# Shaping a minibinder for an arrestin-like domain

How can a small protein hold a surface that is partly greasy, partly polar and made largely of loops? This site, on an arrestin-like N-terminal domain-containing protein from an unclassified Picosynechococcus, mixes aromatic rings that favor burial with charged groups and backbone atoms that need hydrogen-bonding partners.

The target sequence: MIDLQLEQSQIALSHTLSGEFTWQPDNPDKEPKSAKVSMAWFTEGRGTRDYQTVVSQSIEPERLLKFRQRPFEFQLAVPYDAPLTYNGHMFRLMWEVEVRIVFPGIFRPKEKVTQIIQVVPH

The starting 63-residue minibinder: MLNKEDYEAIAAALKAEGIEVKIIYDPEDGYGFNLKLRQAPNLTPVEILRRVDEAYDRQKALR

Folding the sequences together gives this model.
């Protein structure tokens, strides 16, 4: 289980979003293969969904294991040229922060959590 | 309440602005558009979405 906490749910372009997560493994016997904290925007509405990751931080499994059940702090910089949050009639442009932990296995088991954020002008 | 011909008019207006859309139809949701948000080097994704909404609103006002 991943508990994700962001210091704010609204952030301006060129600013840095701070947050933390706490990880309690669903299976304590399995070591993670990889982990990542990322920020992405995507469209919602009628038509082809567009999804774009704009910044991410890989987390080494050894560090993740050291922080088991303790807050893991992170910072993600919002690019200056990224699109703003948009709430239109036909389409919306939305943003999210995702924490993803991947484990070894044929079906690529994972734990993840997402939270919606708003990106506004500087 | 907009019909297929309305969507064709919207697509034509958008093409004149350099924005390509593909008309789609779904039995549950009706007509809509597919578009690529990175189709124009001088337009941001939000600018494209805004122009689609504006063209829709202009056509709706003609009804």

All structures and outcomes here are computed: plausible predictions, unverified by measurement. Each candidate adds mutations to the incumbent, the best design so far, and is compared with it.

1. What happens when the binder's asparagine 34 goes to isoleucine and leucine 37 to methionine? The pair is predicted to be tolerated, and the incumbent stays. On strand 2, Ile34 loses asparagine's hydrogen bond to the backbone of target Thr48. In the following loop, Met37 keeps leucine's contacts with target Trp41, Thr43 and Asp50, adding a backbone hydrogen bond to Asp50. Loss and gain may cancel.

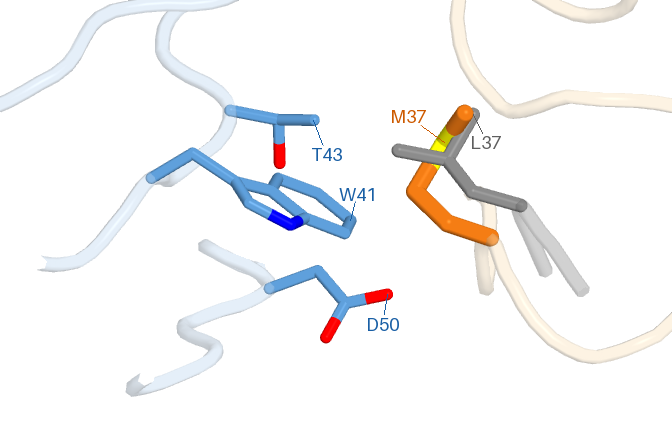
Leucine 37 to methionine beside target Trp41, Thr43 and Asp50, with the old side chain gray, the new one orange and target residues blue. Here and below, any dashes link polar atoms that lie close in one sampled model; the text follows the consensus of the predictions, so the two can differ.

2. How does phenylalanine 33 to tyrosine fare? It is predicted to weaken binding. The original ring, on strand 2, rests against target Met90, whereas the candidate has no reliable modelled placement. The added hydroxyl may suit this nonpolar contact poorly.

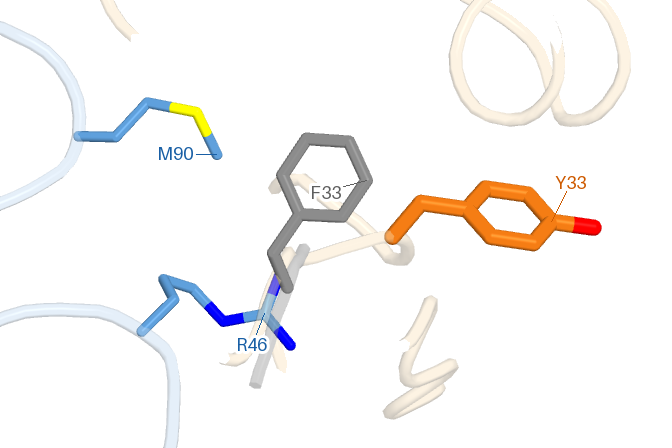
Phenylalanine 33 to tyrosine, overlaid on the earlier pose, near target Arg46 and Met90.

3. What about aspartate 53 to tyrosine, on helix 2? The prediction is that it diminishes binding. Aspartate hydrogen-bonds to target Tyr86 and the backbone of His89 and Met90. No dependable complex emerges with tyrosine, whose bulky ring probably cannot replace a compact carboxylate against this loop.

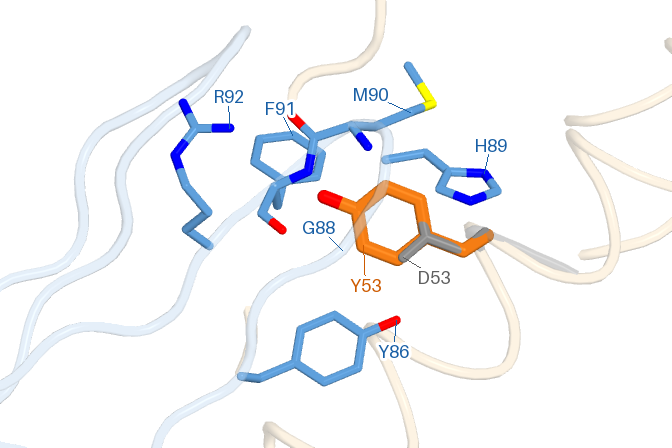
Aspartate 53 to tyrosine, overlaid on the earlier pose, beside target Tyr86, His89 and Met90.

4. And phenylalanine 33 to alanine? This is predicted to be damaging, and the binder's placement becomes uncertain. A methyl group presumably cannot fill the space the ring occupies against target Met90.

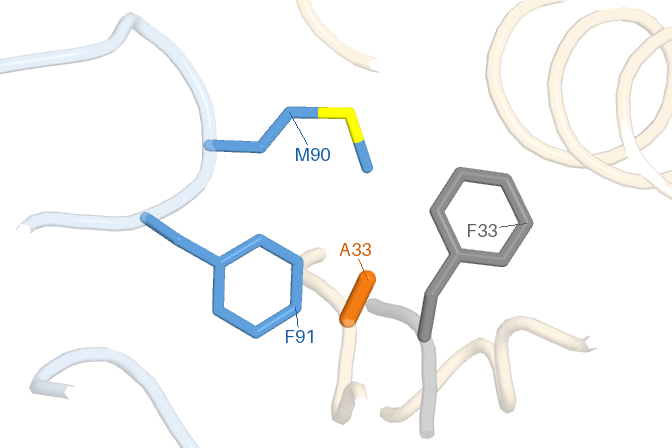
Phenylalanine 33 to alanine, with target Met90 and Phe91.

5. What follows from tyrosine 7 to proline? Binding is predicted to weaken. Tyr7 only grazes target Met90, so that contact hardly explains why the modelled complex becomes unreliable. Proline lacks a backbone amide hydrogen and may distort helix 1.

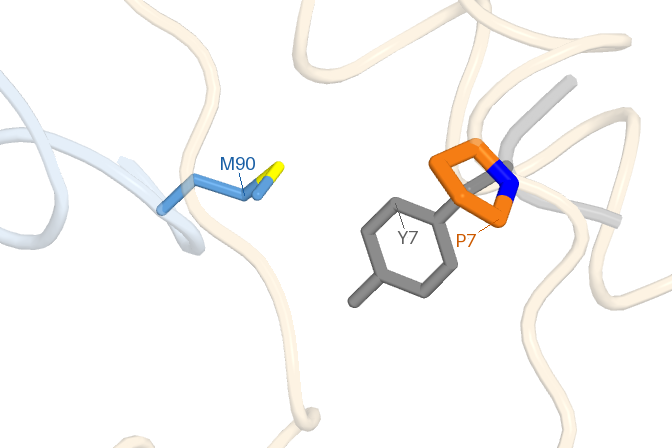
Tyrosine 7 to proline, overlaid on the earlier pose, near target Met90.

6. Does aspartate 57 to serine make a difference? It is predicted to be tolerated, leaving the incumbent in place. The shorter side chain on helix 2 gives up a hydrogen bond to target His89 and scarcely reaches it, suggesting that this bond is dispensable.

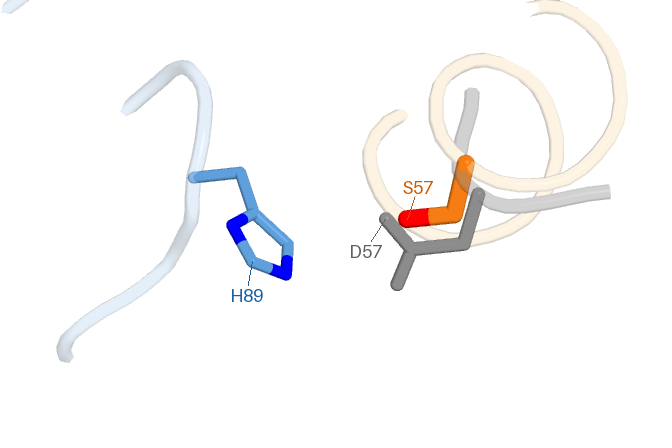
Aspartate 57 to serine beside target His89.

7. Where does phenylalanine 33 to tryptophan lead? It is predicted to diminish binding, with no trustworthy arrangement to inspect. Since smaller, larger and more polar replacements all fare worse, the space beside target Met90 seems closely matched to phenylalanine.

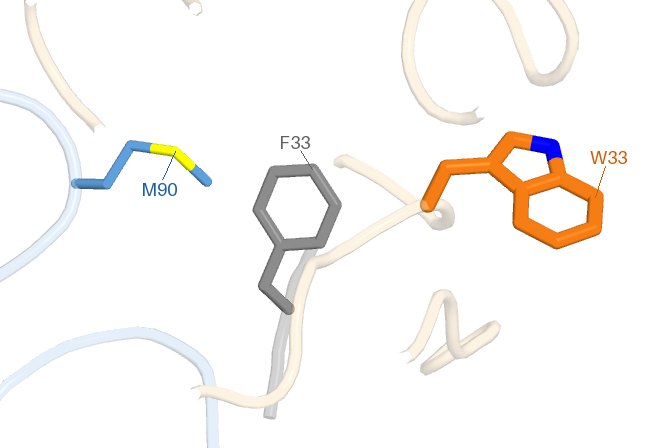
Tryptophan in place of phenylalanine 33, overlaid on the earlier pose, near target Met90.

8. What do glycine 32 to alanine and leucine 35 to tyrosine do together? They are predicted to be damaging. On strand 2, Gly32 skims target Arg46 and Met90, while Leu35 leans on target Phe91. Either enlargement could crowd the interface, but without a reliable structure or separate mutations, the cause stays open.

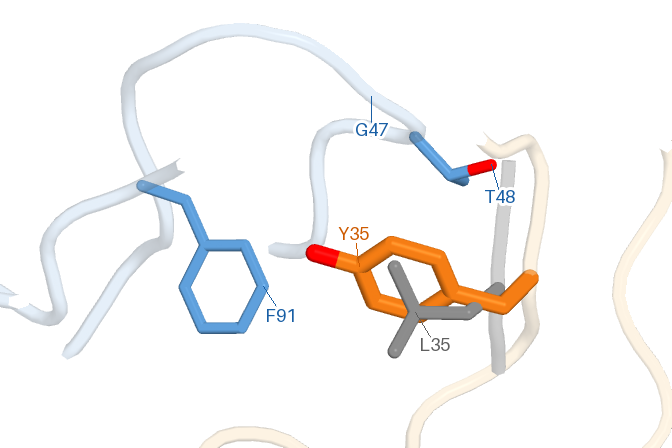
Leucine 35 to tyrosine, with target Gly47, Thr48 and Phe91.

9. How about glycine 30 to glutamine? Weaker binding is predicted, and the pose becomes doubtful. Gly30, on strand 2, hydrogen-bonds through its backbone to target Arg46. That may require a backbone shape that glycine adopts more easily.

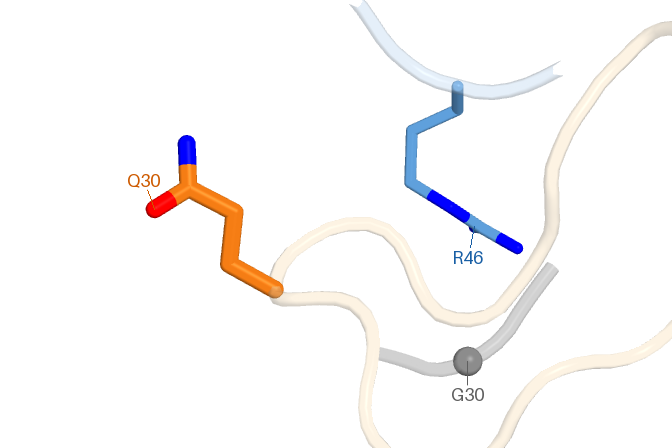
Glycine 30 to glutamine, overlaid on the earlier pose, beside target Arg46.

10. What is the effect of lysine 36 to asparagine? It is predicted to boost binding greatly, and this candidate becomes the incumbent. Neither loop residue steadily touches the target. Elsewhere, binder Phe33 gains backbone-to-backbone hydrogen bonds with target Arg46 and Thr48, and binder Tyr7 bonds to Arg46, though some side-chain contacts lapse. Asparagine may let the loop seat strand 2 better.

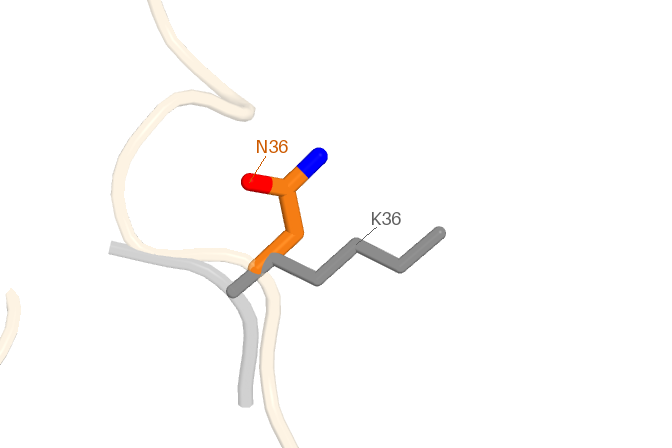
Lysine 36 to asparagine, with no target residue close enough to draw.

11. What comes of glutamate 17 to glutamine with lysine 60 to leucine? The combination is predicted to be tolerated, and the incumbent holds. These positions, on helices 1 and 2, make no lasting target contact before or after, which fits the indifference to losing their charges.

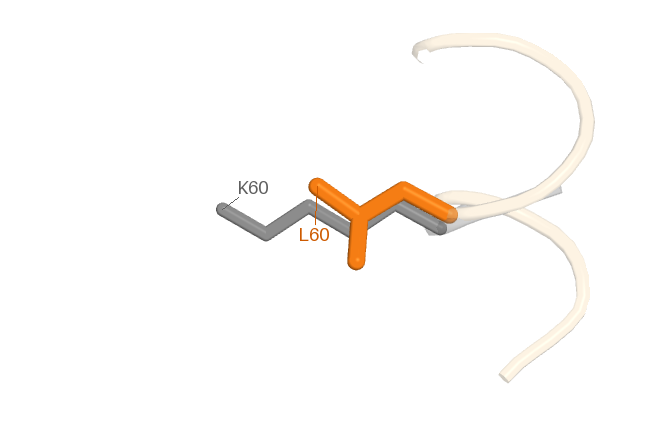
Lysine 60 to leucine, with no target residue nearby to show.

12. How does the design respond to tyrosine 7 to histidine? Predicted binding hardly changes, so tyrosine stays. Histidine drops the hydrogen bond to target Arg46, while binder Tyr56 gains contact with that arginine. The bond from helix 1 appears optional.

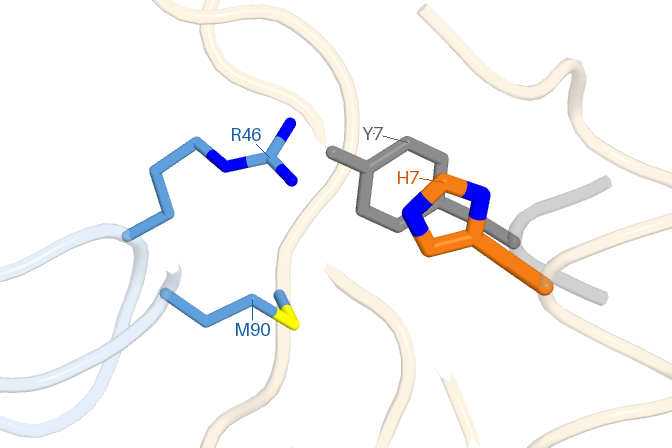
Tyrosine 7 to histidine, with target Arg46 and Met90.

13. What about phenylalanine 33 to methionine alongside leucine 35 to arginine? Together they are predicted to be severely damaging. The original residues touch target Met90 and Phe91 while their backbones bond to the loop carrying Thr48. The candidate has no credible placement. Losing the ring, putting a charge against Phe91, or both could be responsible.

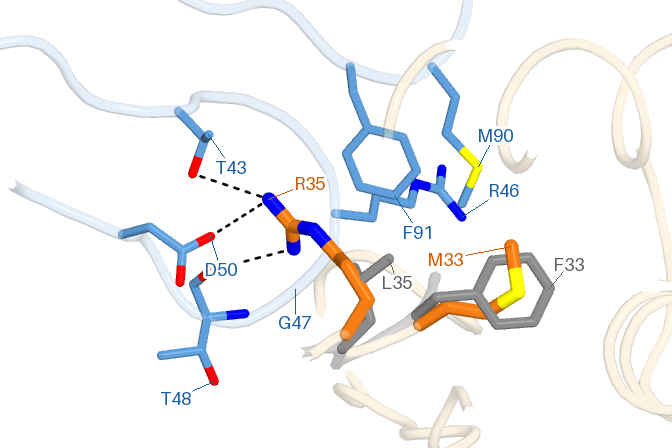
Phenylalanine 33 to methionine and leucine 35 to arginine, near target Arg46, Thr48, Met90 and Phe91.

14. How do alanine 12 to glutamate and tyrosine 56 to serine fare? They are predicted to strengthen binding, and both join the incumbent. Position 12, on helix 1, stays clear of the target, while Ser56, on helix 2, still touches target Met90. Binder Phe33 gains contact with target Phe91, binder Asp29 bonds through its backbone to target Arg46, and the hydrogen bonds around target Thr48 rearrange. The smaller serine may allow a better fit, but neither mutation can be credited alone.

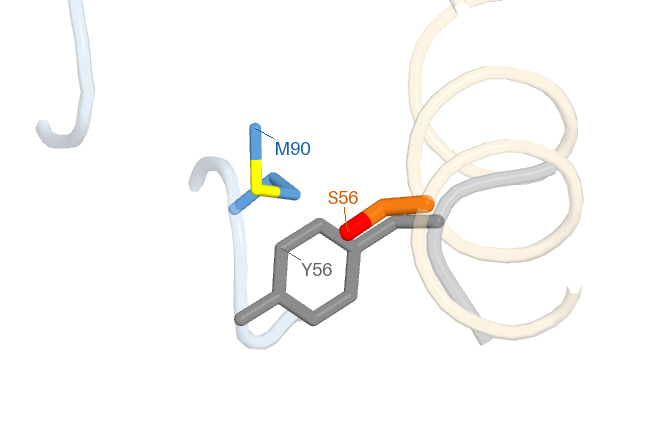
Tyrosine 56 to serine beside target Met90.

15. Does asparagine 42 to glycine matter? It is predicted to diminish binding. Neither version of this loop position steadily contacts the target. Binder Arg38 gains a salt bridge to target Asp50, but binder Val52 and Ser56 leave target Met90, and Tyr7 loses its bond to target Arg46. Glycine may loosen the loop leading into helix 2.

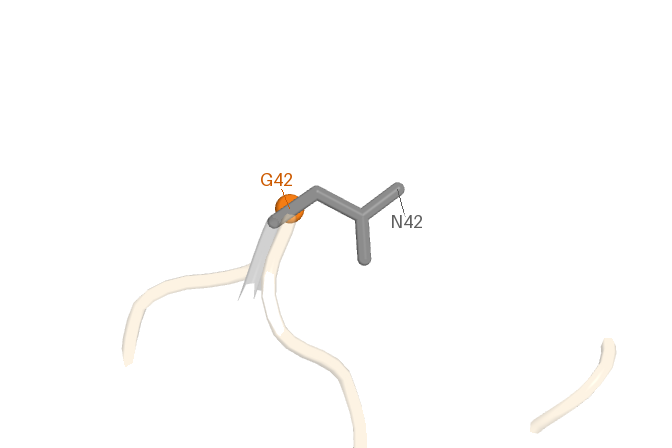
Asparagine 42 to glycine, with no target residue within drawing range.

16. What does isoleucine 23 to valine do? The mutation is predicted to be advantageous and is carried forward. This strand 1 position has no steady target contact in either form, so the contacts leave the gain unexplained. Removing one carbon may adjust the binder's own packing.

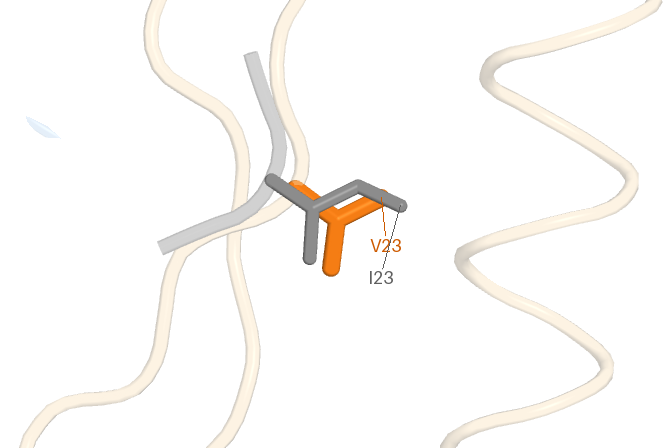
Isoleucine 23 to valine, with no target residue near enough to appear.

17. What follows from tyrosine 31 to aspartate with valine 52 to aspartate? Binding is predicted to weaken sharply, and no dependable complex forms in the model. Tyr31, on strand 2, offers its backbone to target Arg46; Val52, on helix 2, nestles against target Met90 and Phe91. Burying a carboxylate there would be costly, although either mutation could contribute.

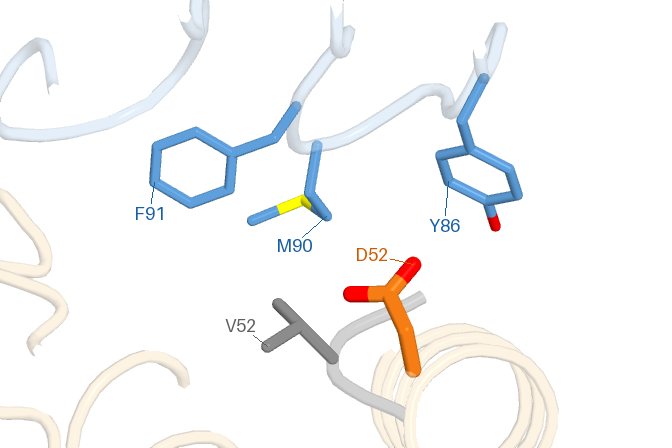
Valine 52 to aspartate, overlaid on the earlier pose, near target Tyr86, Met90 and Phe91.

18. And asparagine 34 to tyrosine? A large drop in binding is predicted. Tyrosine still touches target Thr48 but loses the hydrogen bond, and a new salt bridge from binder Arg38 to target Asp50 does not compensate. Isoleucine also lacked a bond to Thr48 yet was tolerated in an earlier paired candidate, so the ring's bulk may be the greater problem.

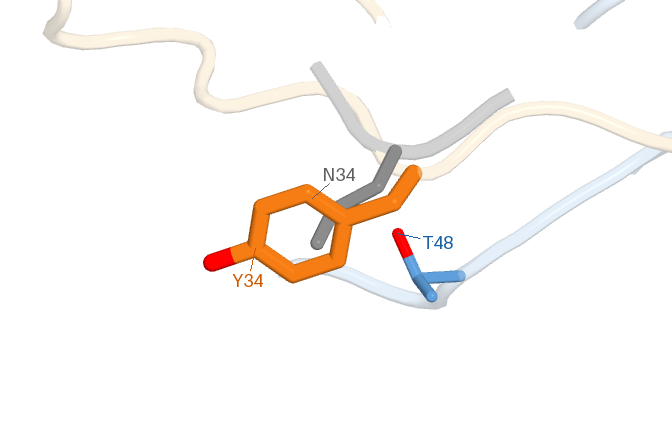
Asparagine 34 to tyrosine beside target Thr48.

19. What happens with leucine 49 to lysine and arginine 50 to lysine? The pair is predicted to be heavily damaging. On helix 2, Leu49 fits among target Tyr86, Phe91 and Leu93, while Arg50 lies against Tyr86. The candidate's placement is unresolved. A charge in leucine's greasy niche is the likelier cause, though the mutations are not separated.

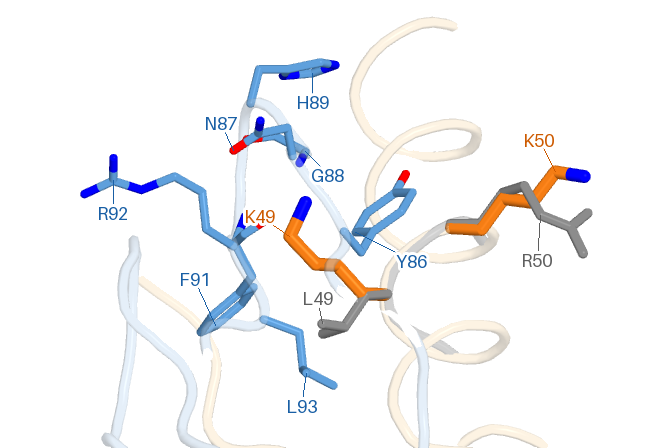
Leucine 49 and arginine 50 to lysine, overlaid on the earlier pose, near target Tyr86, Phe91 and Leu93.

The best design is candidate 16, which carries alanine 12 to glutamate, isoleucine 23 to valine, lysine 36 to asparagine and tyrosine 56 to serine. It is predicted to bind far better than the start, with a confidently modelled interface.

Its sequence: MLNKEDYEAIAEALKAEGIEVKVIYDPEDGYGFNLNLRQAPNLTPVEILRRVDEASDRQKALR

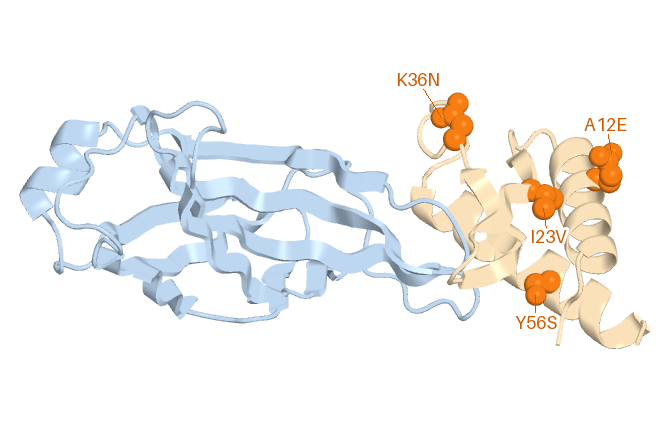
The final complex, with the target pale blue, the binder pale orange and side chains that differ from the start as orange spheres.

So what does this target want? The predictions favor nonpolar side chains against its Tyr86, Met90, Phe91 and Leu93: phenylalanine at binder position 33, leucine at 35 and 49, and valine at 52. Binder Pro45 and Leu37 cover target Trp41, and methionine also appears acceptable at 37.

For polar contacts, they favor a strand whose backbone pairs with target Arg46 and Thr48, with glycine at binder position 30 and a modest side chain such as asparagine at 34. Binder Asp53 supplies a compact hydrogen-bond acceptor for the target's loop from Tyr86 to Met90, while the bonds from binder positions 7 and 57 look expendable. Away from the contact surface, asparagine at 36 and 42 and valine at 23 are preferred, and Glu12 and Ser56 are supported as a pair.

The predictions argue against charges facing the greasy patch, bulky rings at 34 or 53, proline at 7, and the replacements tried for Phe33.